Single substitutions in a minibinder against a bacterial HEPN domain-containing protein

The target is a bacterial HEPN domain-containing protein.

Target sequence: MHIGKIRHKINVSSEFTELSKNDESAAYLLAEKGMFQQACYFLIQAMEKAIRAKIFSLVNPNIEYFRERNRTHSLDSAVEFLIEIISTDNMIKKQVSVQLQQHVLGNTKYGYLHNNLRYPTYFKKYNSYSVIEVGKSDFELLSNRLQLLRKFLSDLHKFT

Starting binder sequence: MREEIKRLLEKVERIFEEIQARAKEVVATSSSEEEIKRAKRKALRAQQAYHQAEYVTRKALEEGEDPKKAIKKLKKVLEEAEEILNS

Structure prediction before any mutation:
Amino acid sequence: MHIGKIRHKINVSSEFTELSKNDESAAYLLAEKGMFQQACYFLIQAMEKAIRAKIFSLVNPNIEYFRERNRTHSLDSAVEFLIEIISTDNMIKKQVSVQLQQHVLGNTKYGYLHNNLRYPTYFKKYNSYSVIEVGKSDFELLSNRLQLLRKFLSDLHKFT
Amino acid sequence: MREEIKRLLEKVERIFEEIQARAKEVVATSSSEEEIKRAKRKALRAQQAYHQAEYVTRKALEEGEDPKKAIKKLKKVLEEAEEILNS
Repeated sequence: MHIGKIRHKINVSSEFTELSKNDESAAYLLAEKGMFQQACYFLIQAMEKAIRAKIFSLVNPNIEYFRERNRTHSLDSAVEFLIEIISTDNMIKKQVSVQLQQHVLGNTKYGYLHNNLRYPTYFKKYNSYSVIEVGKSDFELLSNRLQLLRKFLSDLHKFT
Repeated sequence: MREEIKRLLEKVERIFEEIQARAKEVVATSSSEEEIKRAKRKALRAQQAYHQAEYVTRKALEEGEDPKKAIKKLKKVLEEAEEILNS
């Protein structure tokens, strides 16, 4: 016996959009309960899925190359994938990359943050395991960045 | 089979470069927003075909995927690229 039922022949972009919005809603519910580690984790998931929704609105998800590109599941990999496919002009790709880093996502190390929100990590400097602690202000920062990201993605066609 | 794979990839690349060149000319000379938009979309579709052709080539030449399979896939990608060029 397995868990759940498989829906076939779904629209990939639409499902990423729905999952992104559901992750965001879950993050707010968790934040209401003071569970900011889990809330921030879901915000990062929502960011990745928003980017993948945009990618698959622009490319055919059935092309083997894009299926392969979608196997790596991180925010950083989703950003790289978006930049690869949004323009044929390297200058425009560079401008989008700079805008996304400087004005939308910031210089946060999302791979590290996403991992440490879920798992204790050994730090040689402290000769012990540590966890990242996040609170309401961190949640509000990431929530704001998610909204900036959604607006940026909706406006991409204007300058690509 | 390696030479045919390389030849098919080169054909897709040349078509992409032609579509991109046409799109740059349209962007530079057209006063129609719709004409510019259509040309940019064609170039993006051609880029996607070229990415697929590169991927198929790498799988065959560097990762041991069946070269007969690769040729079949590259011919399909080439057909798509030609359709874009002539659309």

All structures and outcomes described here are model predictions, not experimental results.

In trial 1, Q52N, in binder helix 2, appears detrimental to predicted binding. Q52 lies against target I63 and hydrogen-bonds to target E64 and the backbone of Y65. Asparagine, one methylene shorter, keeps the I63 contact and backbone bond and rests against Y65, but loses the E64 bond, which may be the cost in this background. The starting design remains the parent sequence, the best so far and the basis for the next trial.

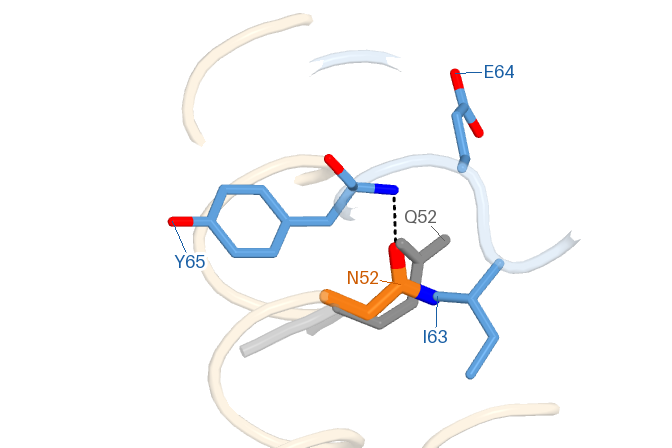
Q52N with target I63, E64 and Y65, showing the old side chain in gray, the new one in orange and target residues in blue. Here and below, any dashes link polar atoms that lie close in one sampled model; the text follows the consensus of the predictions, so the two can differ.

Trial 2 introduces Q20N in helix 1, which, according to the structural model, increases binding to the target. Q20 hydrogen-bonds to the backbone of T88, in a target loop, whereas N20 bonds to the threonine side chain and also sits against the residue. The shorter amide probably matches this spacing better. Q20N enters the parent sequence.

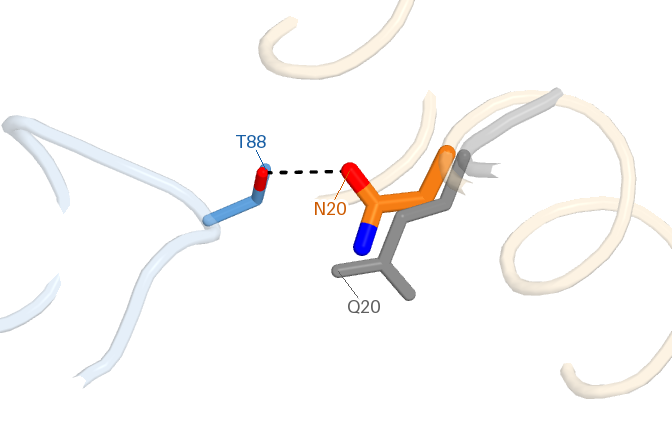
Q20N with target T88.

For A49H in helix 2, trial 3, the model expects binding to rise. A49 has no persistent target contact, while H49 grazes target I63, and binder H51 gains contact with target F66. The larger residue may adjust how the helix sits, but these small changes do not clearly explain the gain. A49H is carried forward with Q20N.

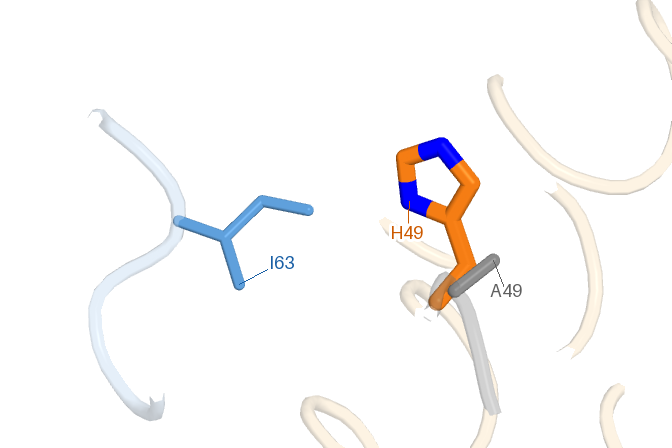
A49H with target I63.

In trial 4, Q48W in helix 2 appears strongly detrimental to modelled binding. In the parent sequence, Q48 hydrogen-bonds to the backbone of target L58 and N60 and lies against V59 and F66. Tryptophan contacts target L58, V59 and F66 but makes neither bond, and binder H51 loses F66. Nonpolar bulk seems a poor replacement for an amide that can both donate to and accept from the target backbone. Q48 is retained.

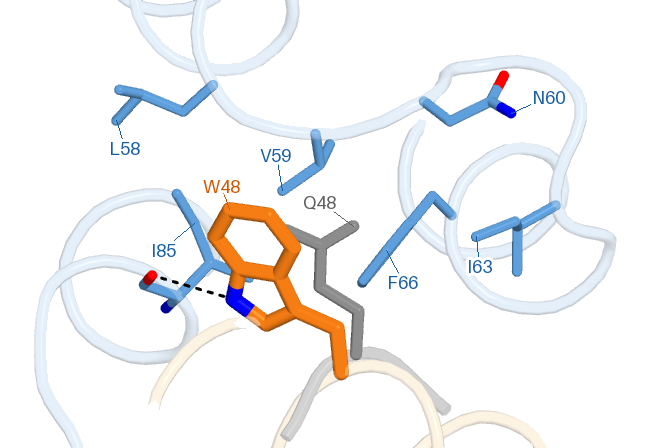
Q48W with target L58, V59, N60, I63, F66 and I85.

According to the structural model, L44W in helix 2, trial 5, greatly decreases binding. L44 rests against target S87. Tryptophan instead meets target L58 and hydrogen-bonds to the backbone of I85, while binder E65 comes near the like-charged target E64. The large ring may not fit the space that leucine occupies, despite its new bond. The substitution is discarded.

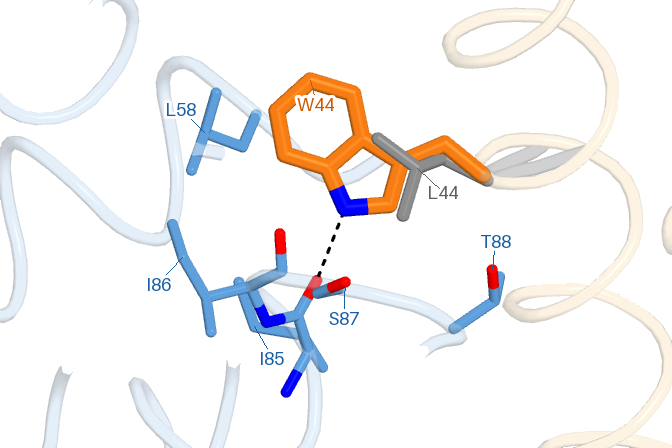
L44W with target L58, I85, I86, S87 and T88.

For L44F, trial 6, the model expects binding to fall sharply. Phenylalanine also exchanges target S87 for L58, without the close approach of like charges. This suggests that the ring's shape or the lost S87 contact is the shared problem. L44 stays.

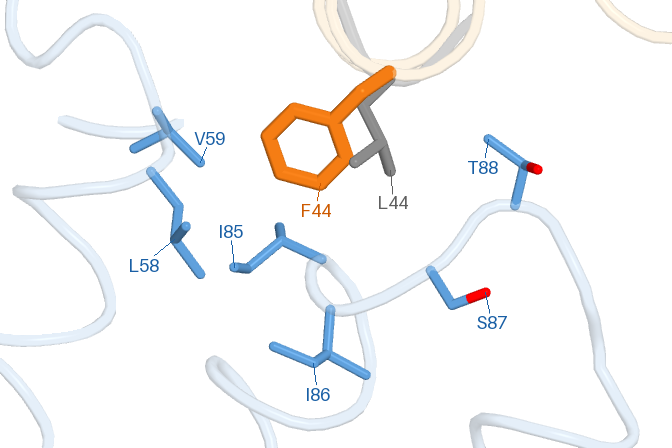
L44F with target L58, V59, I85, I86, S87 and T88.

Trial 7 repeats Q52N, now on the Q20N/A49H parent sequence, where it appears inconsequential for predicted binding. Asparagine again contacts target I63 and Y65 and keeps the backbone bond while losing the bond to E64. Binder E65 also approaches target E64, and binder H51 loses target F66. The contacts do not explain the milder outcome, but the E64 bond seems dispensable in some backgrounds. Q52 is kept.

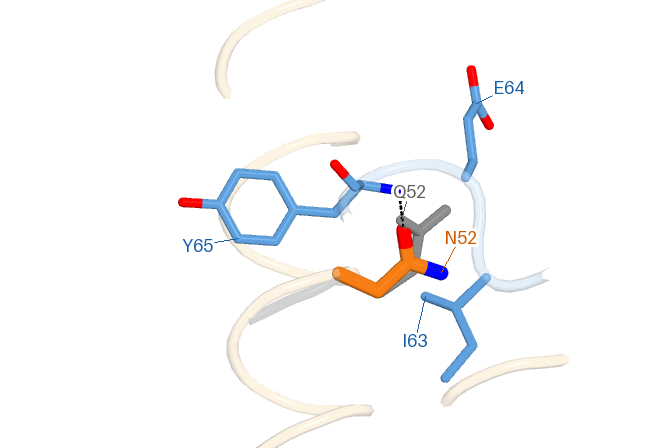
Q52N with target I63, E64 and Y65.

In trial 8, K73L in helix 3 decreases binding, according to the structural model. K73 forms a salt bridge with target E64, whereas leucine makes no lasting target contact. The bond from binder Q52 to E64 also disappears. The lysine plausibly both complements the carboxylate's charge and holds it in place for the glutamine. K73 is retained.

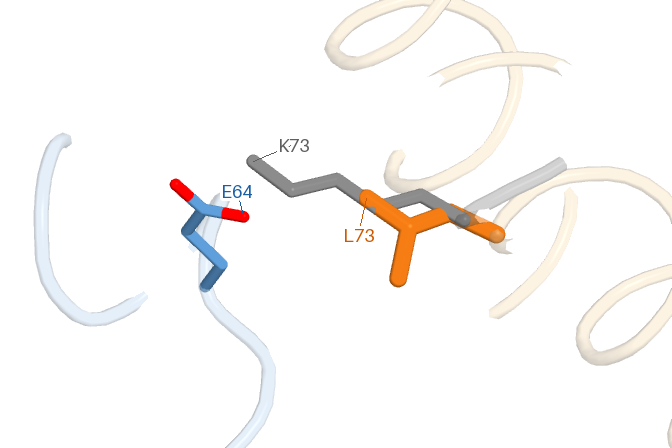
K73L with target E64.

For L44Y, trial 9, the model expects binding to fall steeply. Tyrosine lies against target L58 and I85 and hydrogen-bonds to the I85 backbone, but gives up leucine's contact with S87. All three aromatic residues thus shift from S87 toward L58, which suggests that this site suits a smaller aliphatic side chain. The parent sequence is unchanged.

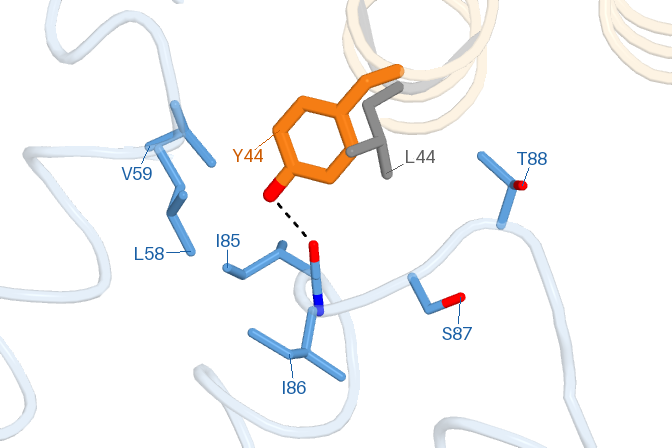
L44Y with target L58, V59, I85, I86, S87 and T88.

In trial 10, Y55W in helix 2 appears to matter little for computed binding. Both rings lie across target E64, Y65 and E68. This helical patch seems to accept either aromatic face, with no particular need for the tyrosine hydroxyl. Y55 is kept.

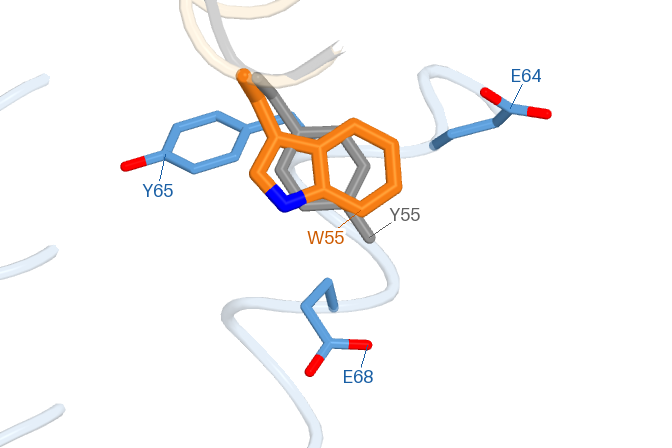
Y55W with target E64, Y65 and E68.

According to the structural model, H51A in helix 2, trial 11, decreases binding. H51 spans target Y65, F66 and E84, while alanine reaches only Y65. Binder Q52 also loses its bond to target E64, and binder E65 moves near that same acidic residue. Removing the ring probably leaves this part of the interface underfilled. The substitution is not adopted.

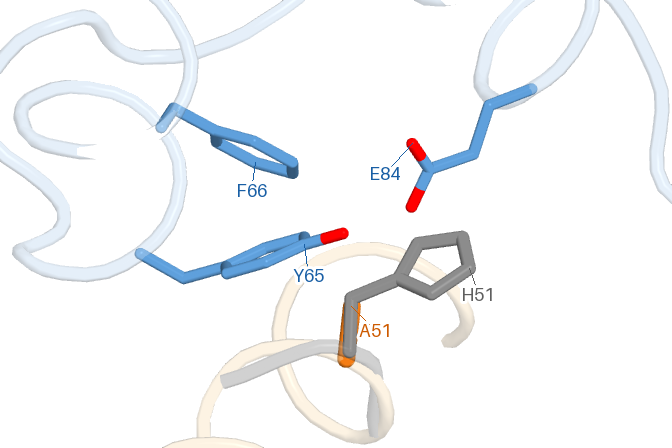
H51A with target Y65, F66 and E84.

For Q47M in helix 2, trial 12, the model expects binding to hold. Q47 hydrogen-bonds to the backbone of target S87 and contacts T88. Methionine gives up the bond but lies along target I85, S87 and T88, while binder H51 loses target F66. Broader nonpolar contact may offset these losses. Q47 remains.

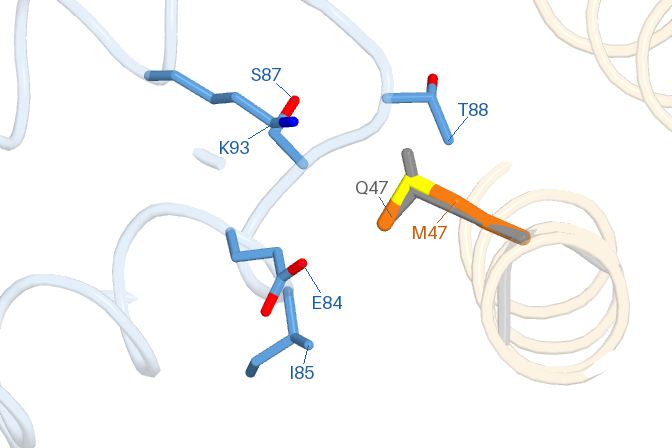
Q47M with target E84, I85, S87, T88 and K93.

In trial 13, Y55S appears detrimental to predicted binding. Of the tyrosine's contacts with target E64, Y65 and E68, serine keeps only Y65. A new salt bridge from binder K59 to target E68 apparently does not compensate. Together with Y55W, this suggests that the position needs a broad side chain more than a hydroxyl. Y55 is retained.

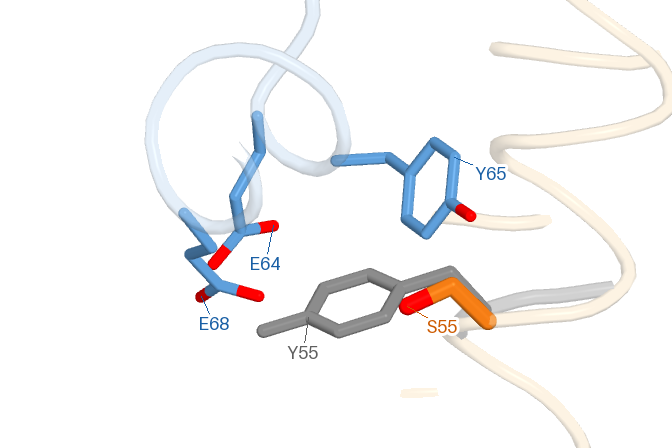
Y55S with target E64, Y65 and E68.

Trial 14 introduces F16Y in helix 1, which, according to the structural model, leaves binding essentially unaffected. Either ring rests against target T88, and the added hydroxyl finds no hydrogen-bond partner on the target. The parent sequence keeps F16.

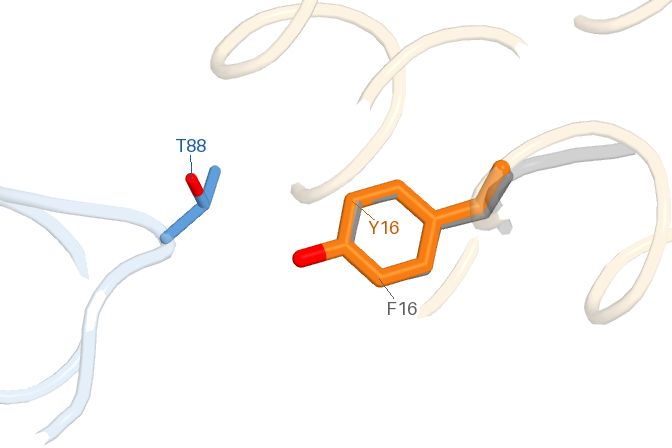
F16Y with target T88.

For R58K in helix 2, trial 15, the model expects binding to stay about level. Binder R58 only brushes target Y65, and lysine has no consistent target contact, so the position is probably peripheral. Binder H51 again loses target F66 without evident cost. R58 is kept.

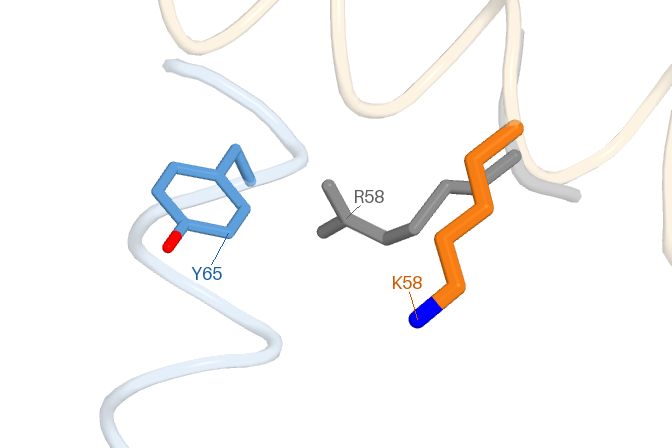
R58K with target Y65.

In trial 16, A43Q in helix 2 appears detrimental to modelled binding. A43 makes only glancing contact with target T88. Glutamine hydrogen-bonds to T88, but binder N20 loses its own bond to that residue. The two amides may compete for the threonine, with the new one displacing a more favorable arrangement. A43 stays.

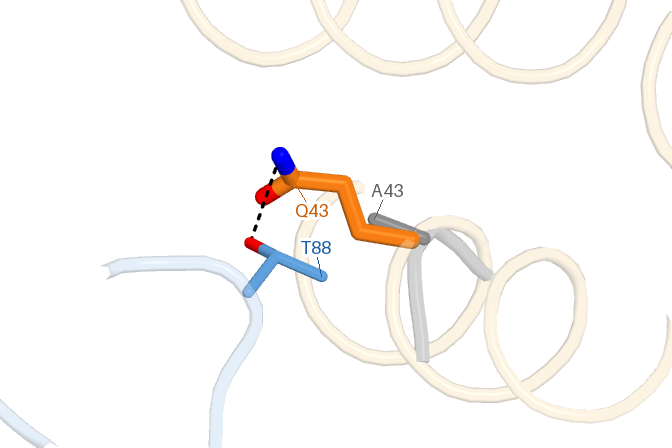
A43Q with target T88.

According to the structural model, H51Y, trial 17, increases binding to the target. Tyrosine preserves the histidine's contacts with target Y65, F66 and E84 and adds hydrogen bonds to the E84 backbone and to target K93. Its ring probably fills the space that alanine leaves open, while its hydroxyl reaches polar groups beyond the range of histidine. H51Y joins the parent sequence.

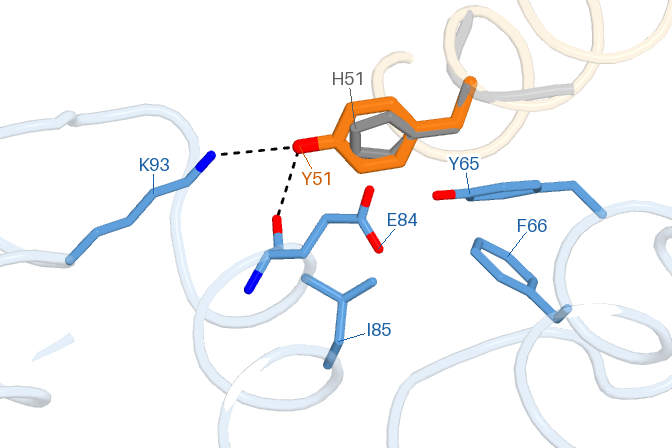
H51Y with target Y65, F66, E84, I85 and K93.

The best design overall is Q20N/A49H/H51Y. It is predicted to bind far better than the starting design, and its interface is modelled with confidence.

Final binder sequence: MREEIKRLLEKVERIFEEINARAKEVVATSSSEEEIKRAKRKALRAQQHYYQAEYVTRKALEEGEDPKKAIKKLKKVLEEAEEILNS

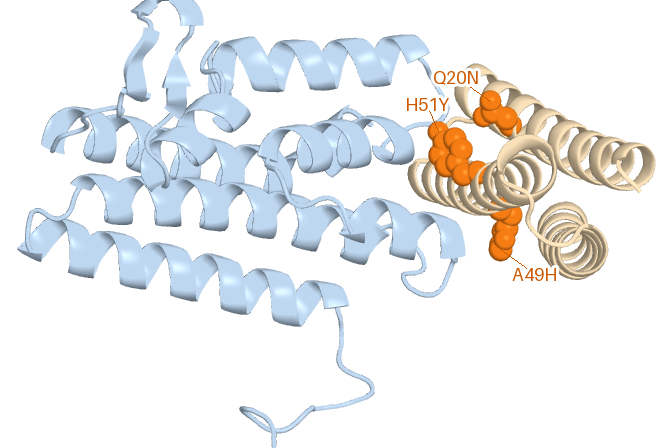
The final complex, with the target in pale blue, the binder in pale orange and side chains that differ from the start as orange spheres.

The predictions favor an interface carried by binder helix 2, with support from helices 1 and 3. They prefer tyrosine at position 51, reaching from target Y65 and F66 to E84 and K93, and a large aromatic residue at 55, over target E64, Y65 and E68. They favor glutamine at 48 for its bonds to the target backbone, leucine at 44 beside target S87, and asparagine at 20 against target T88. Target E64 is best served by lysine at 73, with glutamine the safer choice at 52. Histidine is preferred to alanine at 49, for unclear reasons. Tyrosine at 16, methionine at 47 and lysine at 58 are tolerated, while binder K40, which bonds to the backbone of target T160, is untested.

The predictions disfavor aromatic residues at 44, tryptophan at 48, small side chains at 51 or 55, loss of the positive charge at 73, and a competing amide at 43. They favor a new hydrogen bond when it adds to existing contacts, as in H51Y, but not when it displaces a useful one, as it seems to in L44Y and A43Q.